Biochemist: Our starting design is a nanobody against hydroxymyristoyl-ACP dehydratase from Gammaproteobacteria.

The nanobody sequence is: DVQLQESGGGLVQAGGSLRLSCAASGSISRFFVLGWWRQAPGKEREFVARILGTGTIYLADSVKGRFTISIDSAENTLALQMNRLKPEDTAVYYCFAGFTERYWGQGTQVTVSS

The target sequence is: MQTLIQSTIRHIGAGHPSLPGHFPGHPVVPGVVILDQVAAVAHAHGLGPVEALPQVKFLAPLGPETAFRVEIDPPGHGGRQAFRVLAADGEAPVTFCAGQLITTHDTADA

A model of the two together, with the target as the first chain:
């Protein structure tokens, strides 16, 4: 079994190309960009390709320049791995996104 | 409820090229993951290439530099351009789409002769 994955501190810069048009005066990181961060952390820590996200909840808006980290649990029942995107800077404990992912890690490690 | 249909497979000599296409019954833009997996005889299905909803591309090490994955939004198709094919690339290739659910195509045979 894999151990808990915890990313380094990450942020989406104010100049990120996804932000124009995502809401004038109130920039919010689009959900697909947040999920891309989760997939990147999975990849960087040796998990196989993400195949599905069976449960995804966006629990708070993530702004540009806001520090966060991604945590991915070891596989649980059915091989699903819980993940969460959390505020990183000693602020109130905010979860921006949480869900489950499925990867092809068995073929990468076998 | 989504149907995926691959085309473009066939027989080709080593060093040749093939282009696979995958048509979807609904908009492919709804999926976070689009990609290609393959299964050779007597082996488990293995990852080949994927493209995420942001446009981020991942390729298996064995195909880097030879295969290119792309989306044609106007045609609503996922494509895999396969160059410098090797006998080891012989497999059934499956189109894949995923978000909350996973959908697989029926597969198309690629055979690379030496």
């Amino acid at each position: 079994m894999q151990t808990l994955i915890q990313s380094t501190i990450r942020h989406i810069g104010a100049g990120h190309p996804s932000l124009p048009g995502h809401f004038p005066g109130h920039p919010v990181v689009p959900g697909v960009v947040i999920l891309d961060q989760v997939a990147a952390v999975a990849h960087a820590h040796g998990l196989g390709p993400v195949e599905a996200l069976p449960q995804v909840k966006f629990l708070a808006p993530l702004g540009p320049e806001t520090a966060f980290r991604v945590e991915i649990d070891p596989p649980g029942h059915g091989g699903r791995q819980a993940f969460r995107v959390l505020a990183a800077d000693g602020e109130a404990p905010v979860t921006f996104c949480a869900g489950q992912l499925i990867t092809t890690h068995d073929t990468a490690d076998a | 409820d989504v149907q995926l249909q691959e085309s473009g497979g066939g027989l080709v000599q080593a060093g040749g090229s093939l282009r696979l296409s995958c048509a979807a019954s609904g908009s492919i833009s709804r999926f976070f993951v689009l990609g290609w997996w393959r299964q050779a005889p007597g082996k488990e299905r293995e990852f080949v290439a994927r493209i995420l909803g942001t446009g981020t591309i991942y390729l298996a090490d064995s195909v880097k530099g030879r295969f290119t994955i792309s989306i044609d939004s106007a045609e609503n198709t996922l494509a895999l351009q396969m160059n410098r094919l090797k006998p080891e690339d012989t497999a059934v290739y499956y189109c894949f789409a995923g978000f909350t659910e996973r959908y697989w195509g029926q597969g198309t045979q690629v055979t690379v002769s030496s």

How does one sit on the other?

Structural biologist: All structures here are predicted, and each outcome comes from comparing computed interfaces rather than from measurement. Numbering runs sequentially along each chain, without an antibody scheme.

The binder's Phe32 in CDR1 and Phe99 in CDR3 cover a hydrophobic patch at target Leu35 and Leu53. In CDR2, Thr54 and Thr56 hydrogen-bond to Asp36 on a target helix. The target loop from Pro49 to Pro54 meets all three CDRs and framework Phe47, and its Glu51 forms a salt bridge with binder Arg102. This design is our initial reference.

Biochemist: What does V33H/Y58N do?

Structural biologist: Binder Val33 rests against target Val50, and binder Tyr58 against target His43. The variant comes out far behind in the prediction, with no reliable placement on the target. Both edits trade nonpolar surface for polar groups, so either could be responsible.

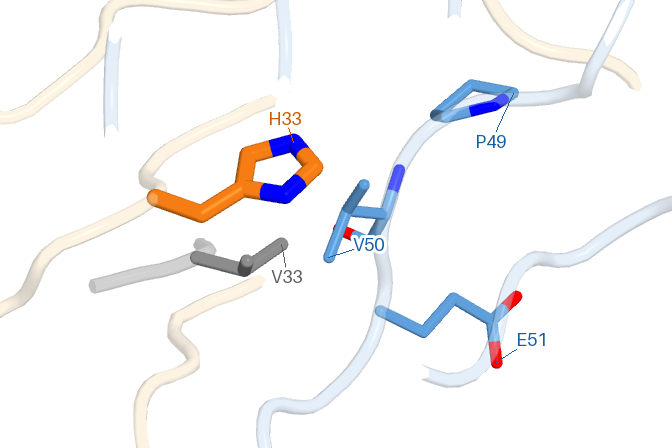
V33H beside target Pro49, Val50 and Glu51, with the old side chain gray, the new one orange and target residues blue. Only one of the repeated predictions is pictured each time, with dashes for its possible hydrogen bonds; only those that persist from model to model count as bonds in the text.

Biochemist: How about F32P/F99Y?

Structural biologist: Both phenylalanines touch target Leu35 and Leu53, and binder Phe32 also reaches target Asp36. Predicted binding is greatly reduced, and the pose becomes uncertain. Proline may distort CDR1, or tyrosine's hydroxyl may suit the leucine patch poorly.

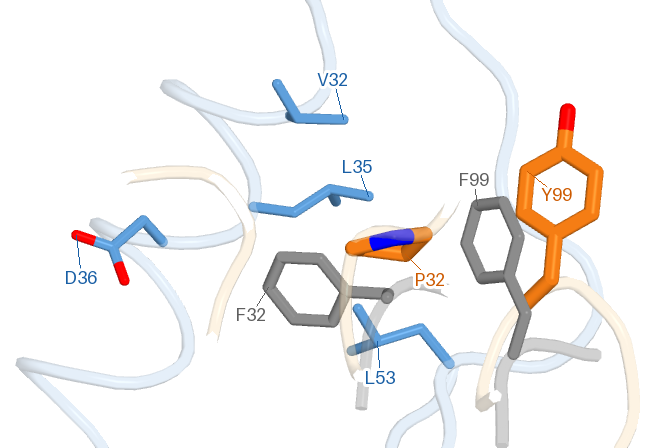
F32P/F99Y with target Val32, Leu35, Asp36 and Leu53.

Biochemist: And T54R/G98Y?

Structural biologist: Binder Thr54 lies against target Val32 and Val33 while hydrogen-bonding to Asp36, and binder Gly98 grazes target Glu51. This variant is predicted to bind much worse and has no dependable pose. Both replacements are much larger, so crowding is plausible.

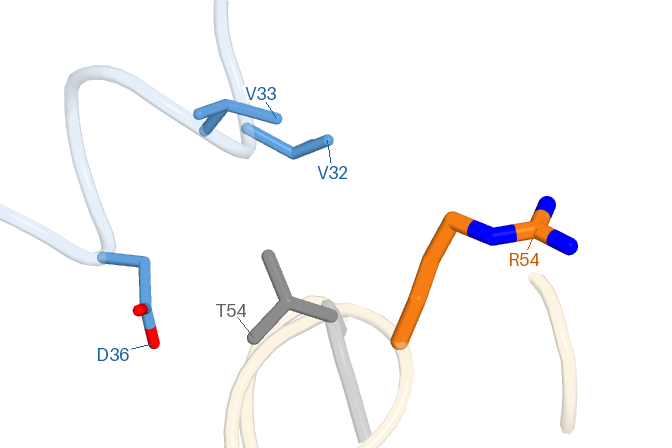
T54R overlaid on the reference pose, near target Val32, Val33 and Asp36.

Biochemist: What happens with V33R/R102S?

Structural biologist: Binder Val33 contacts target Val50, while binder Arg102 pairs with target Glu51 and touches Ala52 and Ile102. The prediction puts the variant far behind, without a trustworthy complex. Serine cannot keep the salt bridge, and arginine may fit poorly in valine's place.

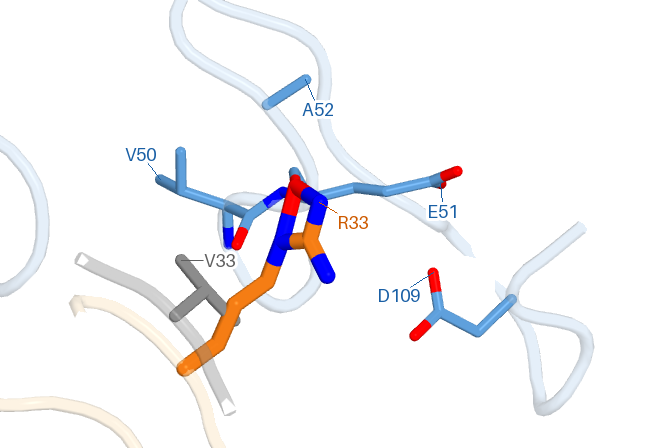
V33R with target Val50, Glu51 and Ala52.

Biochemist: What about G53A/G98S?

Structural biologist: Binder Gly53 has no consistent target contact, and Gly98 only brushes target Glu51. Predicted binding is improved, so both edits enter the reference. Binder Ala53 now meets target Val32, and binder Ser98 hydrogen-bonds to the backbone of target Glu51. Framework Trp37 also gains target Thr104, while binder Arg102 loses target Ile102. The small additions probably fill gaps, though their contributions can't be separated.

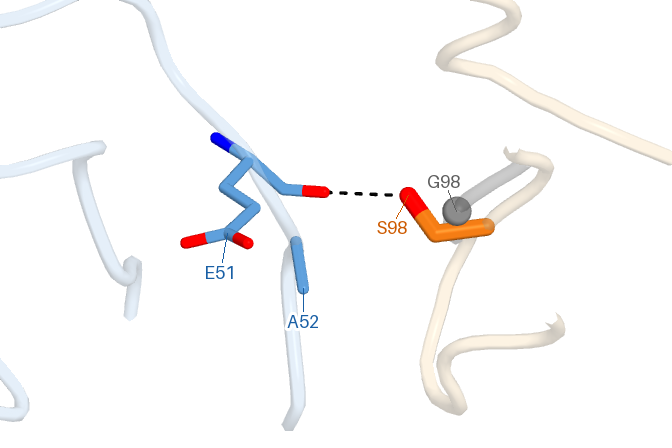
G98S beside target Glu51 and Ala52.

Biochemist: How does V33R/T100W compare with that?

Structural biologist: Binder Val33 now only skims target Val50 and Glu51, and binder Thr100 rests on target Pro54. The variant is predicted to bind far worse, and its placement is unresolved. Every variant so far with a larger, polar residue replacing binder Val33 fares badly, which suggests limited room, but each carries another edit.

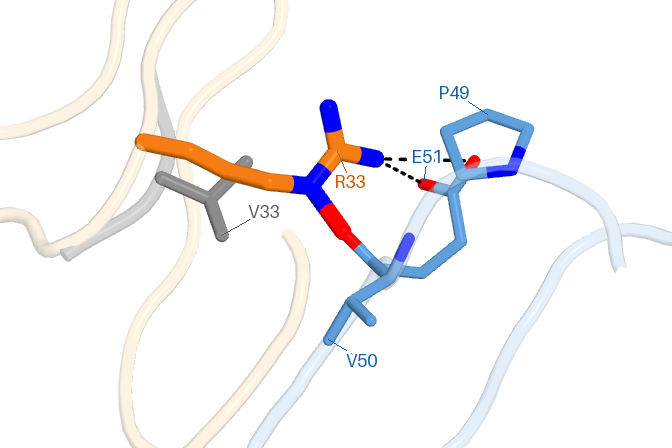
V33R near target Pro49, Val50 and Glu51.

Biochemist: And L52F/T100E?

Structural biologist: Binder Leu52 lightly touches target Asp36 and Ala39, and binder Thr100 contacts target Pro54. This one comes out behind in the prediction. Yet binder Phe52 packs against target Ala39, and binder Glu100 keeps the proline contact while adding a hydrogen bond to the backbone of target Gln55. The contacts don't explain the loss.

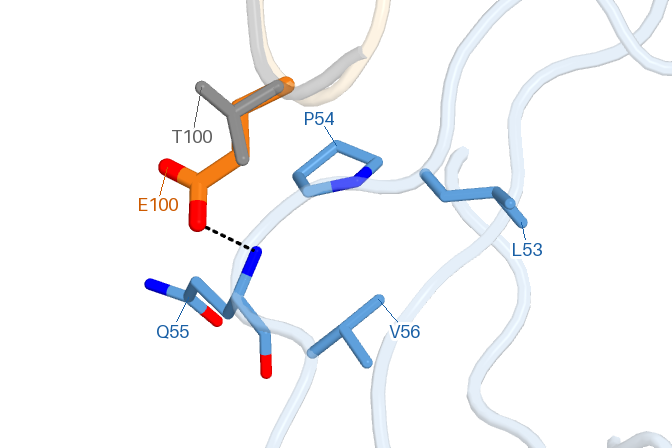
T100E with target Leu53, Pro54, Gln55 and Val56.

Biochemist: What does F99M do by itself?

Structural biologist: Binder Phe99 covers target Leu35 and Leu53 and shares a backbone-to-backbone hydrogen bond with the latter. Predicted binding is reduced. Methionine keeps that bond but loses the packing on both leucines. Binder Phe32 and Ala53 also lose target Val32, and framework Trp37 loses target Glu51. The rigid ring probably fills this patch better than a flexible chain, steadying nearby contacts too.

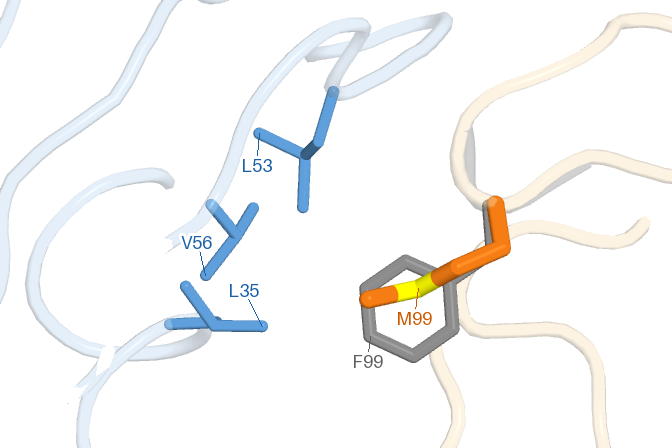
F99M beside target Leu35, Leu53 and Val56.

Biochemist: Where does F32L/L52I land?

Structural biologist: In the reference, binder Phe32 contacts target Val32, Leu35 and Leu53, while binder Leu52 just reaches target Asp36 and Ala39. The variant lands far behind in the prediction. Binder Leu32 keeps both leucines but misses the valine, and binder Ile52 remains marginal. Binder Ala53 also loses target Val32, and binder Phe99 no longer packs against target Leu53. A loosened hydrophobic cluster is the likely cause, though the isoleucine may contribute.

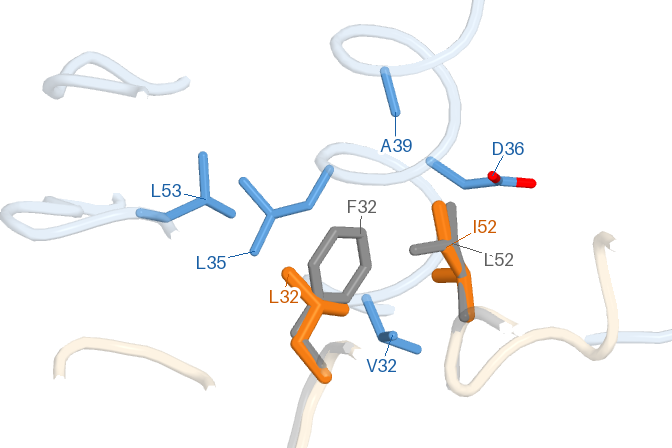
F32L/L52I with target Val32, Leu35, Asp36, Ala39 and Leu53.

Biochemist: How about T56I/S98R?

Structural biologist: Binder Thr56 hydrogen-bonds to target Asp36, and binder Ser98 to the backbone of target Glu51. Predicted binding is sharply reduced, with no convincing arrangement of the chains. Isoleucine has no hydroxyl to offer the aspartate, and arginine may be too long for serine's space.

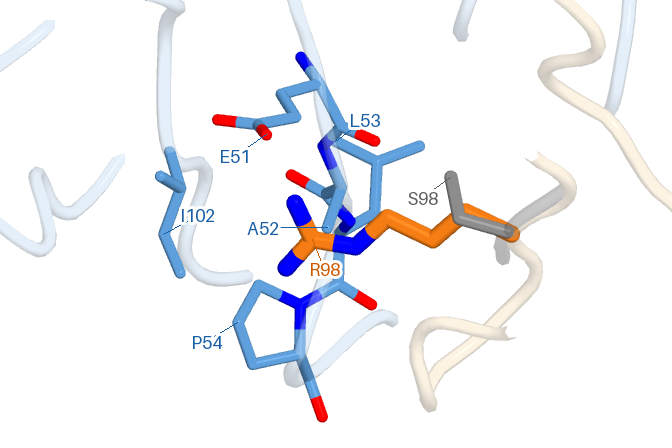
S98R overlaid on the reference pose, near target Glu51, Ala52, Leu53 and Pro54.

Biochemist: And S98W alone?

Structural biologist: That replaces the same serine, bonded to the backbone of target Glu51. The variant is predicted to bind much worse and cannot be placed reliably. Here the loss belongs to a single edit. I infer that binder position 98 lies too close to the target loop for a bulky ring.

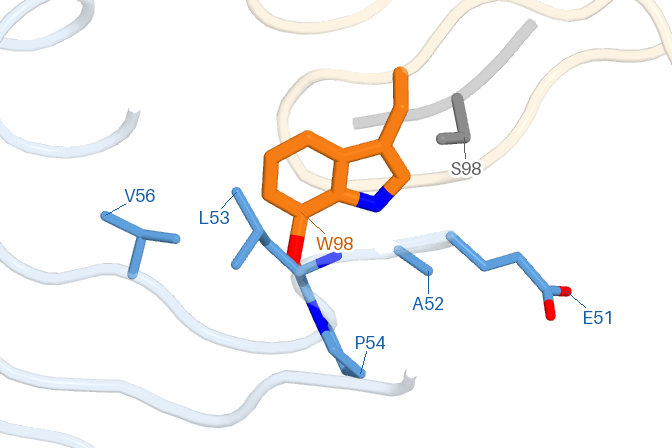
S98W with target Glu51, Ala52, Leu53 and Pro54.

Biochemist: What comes of R50I/R102N?

Structural biologist: Binder Arg50 touches target Pro49, and binder Arg102 lies along target Glu51 and Ala52, making the salt bridge. The pair comes out far behind in the prediction, leaving the pose in doubt. Asparagine is short and neutral, so losing the bridge may matter, but neither edit is isolated.

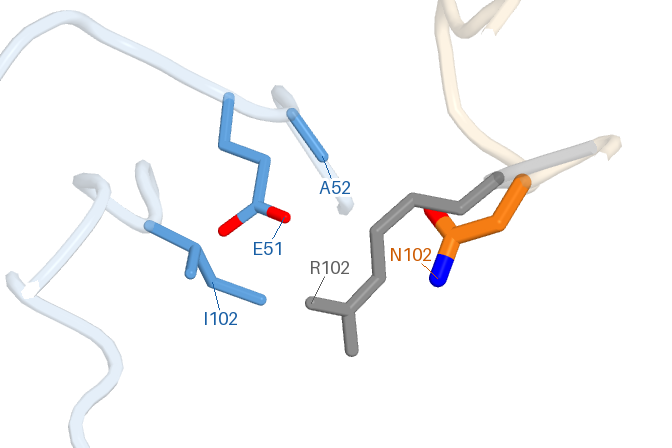
R102N overlaid on the reference pose, beside target Glu51, Ala52 and Ile102.

Biochemist: What about F32V/R102K?

Structural biologist: Binder Phe32 sits on target Val32, Leu35 and Leu53, and binder Arg102 pairs with target Glu51. Predicted binding is again greatly reduced, and no clear pose emerges. Valine may be too short to span the patch. Lysine keeps the charge, though it may not reproduce arginine's hydrogen-bonding geometry.

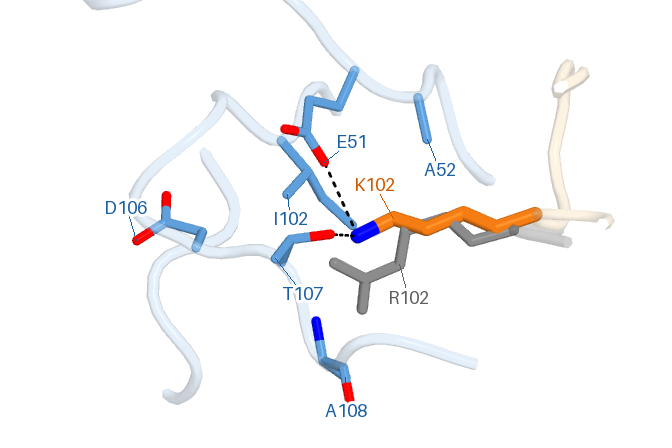
R102K with target Glu51, Ala52 and Ile102.

Biochemist: What does T100S change?

Structural biologist: Binder Thr100 leans on target Pro54. Predicted binding is essentially unchanged, and the reference keeps threonine. Serine only brushes the target from Ala52 to Gln55, and framework Trp37 loses target Thr104. Threonine's methyl group seems to contribute little.

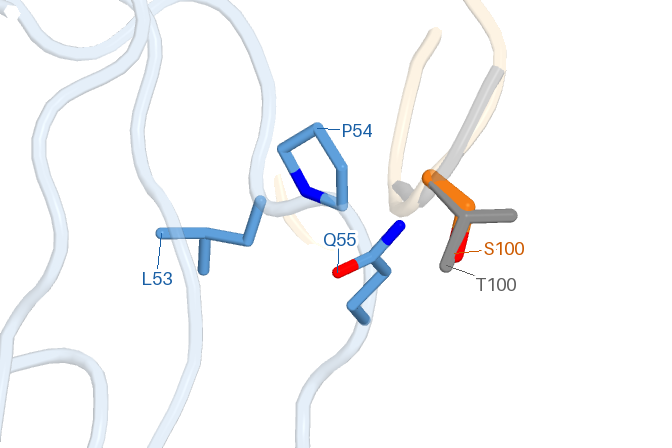
T100S beside target Leu53, Pro54 and Gln55.

Biochemist: And T54A/S98L?

Structural biologist: Binder Thr54 contacts target Val32 and Val33 and hydrogen-bonds to Asp36, while binder Ser98 bonds to the backbone of target Glu51. This variant falls far behind in the prediction, with no credible pose. Both hydroxyls disappear, which could explain it, and leucine may also crowd the target loop.

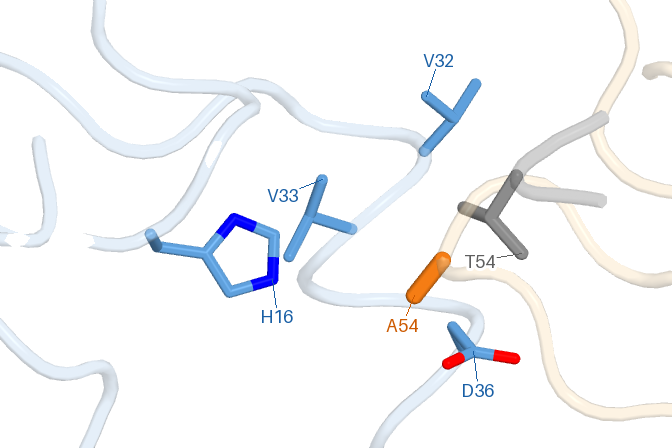
T54A with target His16, Val32, Val33 and Asp36.

Biochemist: How does T56S/T100S fare?

Structural biologist: Binder Thr56 hydrogen-bonds to target Asp36, and binder Thr100 touches target Pro54. The variant comes out ahead in the prediction and becomes the reference. Binder Ser56 keeps the hydrogen bond, while Ser100 skims the target from Ala52 to Gln55. Since T100S alone makes little difference, the gain probably comes from T56S or the combination. The contacts show no clear reason for it.

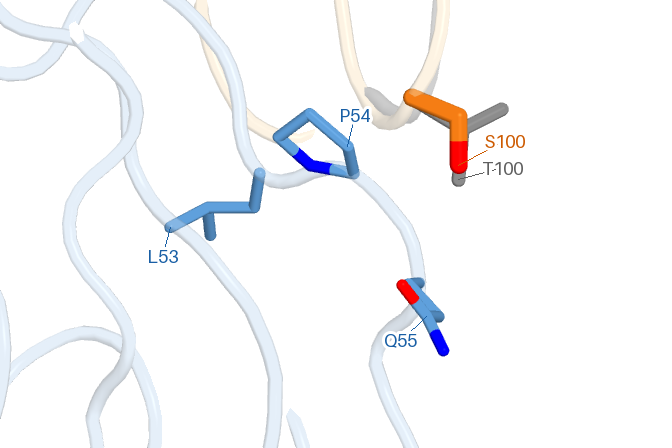
T100S near target Leu53, Pro54 and Gln55.

Biochemist: What does F99M do in this background?

Structural biologist: Binder Phe99 still covers target Leu35 and Leu53, with its backbone bond to the latter. The variant is predicted to bind worse. This time methionine keeps both the bond and the packing at target Leu53, but it again misses Leu35. Binder Ala53 loses target Val32, although binder Ser100 gains target Pro54. Both backgrounds suggest that the ring's reach across the patch matters.

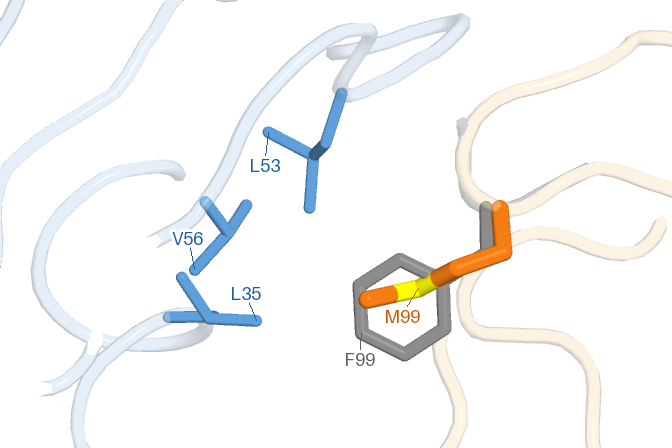
F99M with target Leu35, Leu53 and Val56.

Biochemist: How about V33I/S98I?

Structural biologist: Binder Val33 has only glancing contact with target Val50 and Glu51, and binder Ser98 bonds to that glutamate's backbone. Predicted binding is much reduced, and the complex is too uncertain to read. Isoleucine in serine's place removes the hydroxyl and adds bulk, consistent with a tight site, though V33I could also contribute.

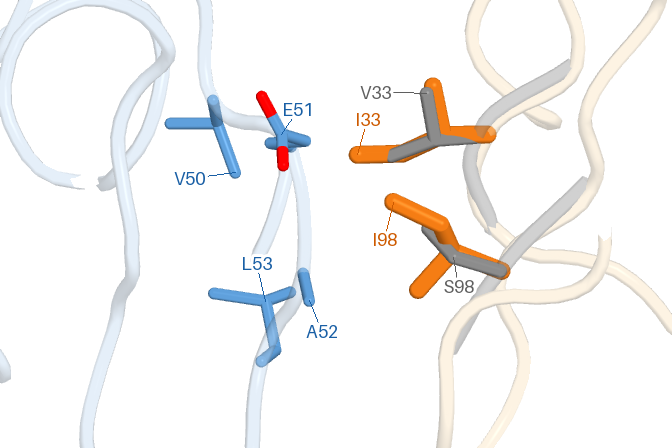
V33I/S98I overlaid on the reference pose, with target Val50, Glu51, Ala52 and Leu53.

Biochemist: And R50F?

Structural biologist: In this reference, binder Arg50 hardly reaches target Pro49 and Val50. The variant is predicted to bind better, and the edit is kept. Binder Phe50 packs against target Pro49, Val50, Glu51 and Thr104. Framework Phe47 also gains target Thr104 and binder Ser100 gains target Pro54, while binder Phe32 loses target Val32. A flat, nonpolar ring probably suits this surface better than a flexible, charged chain with no salt bridge to the target.

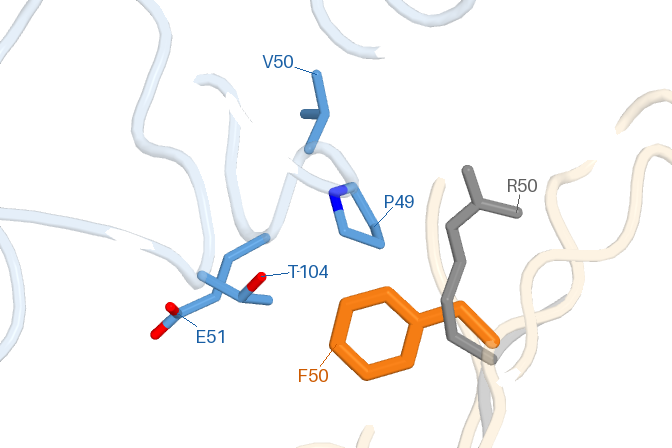
R50F beside target Pro49, Val50, Glu51 and Thr104.

Biochemist: Which design is best overall?

Structural biologist: The one carrying R50F/G53A/T56S/G98S/T100S. It is predicted to bind far better than the starting design, with a confidently modelled interface.

Its sequence is: DVQLQESGGGLVQAGGSLRLSCAASGSISRFFVLGWWRQAPGKEREFVAFILATGSIYLADSVKGRFTISIDSAENTLALQMNRLKPEDTAVYYCFASFSERYWGQGTQVTVSS

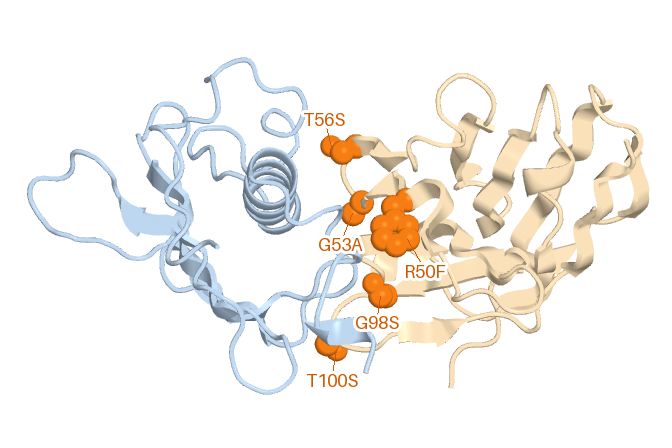
The whole final complex, with the target pale blue, the binder pale orange and side chains that differ from the start as orange spheres.

Biochemist: So what does this target want from a binder?

Structural biologist: The predictions favor phenylalanines at binder positions 32 and 99 over target Leu35 and Leu53, with the clearest evidence at 99. They favor another at binder position 50, against target Pro49 to Glu51 and Thr104, supported by framework Trp37 and Phe47.

Around those rings, they favor small side chains. Binder Thr54 and Ser56 offer hydroxyls to target Asp36, binder Ser98 bonds to the backbone of target Glu51, and binder Ala53 meets target Val32. Binder position 100 accepts serine or threonine. The best design also retains its own Val33, Tyr58 against target His43, and Arg102 paired with target Glu51, although the evidence for those comes only from paired edits.

The predictions argue against bulk at binder position 98 and against giving up the ring at 99. Less certainly, they discourage enlarging binder Val33, shrinking Phe32, or removing the salt bridge or the hydroxyls that face target Asp36.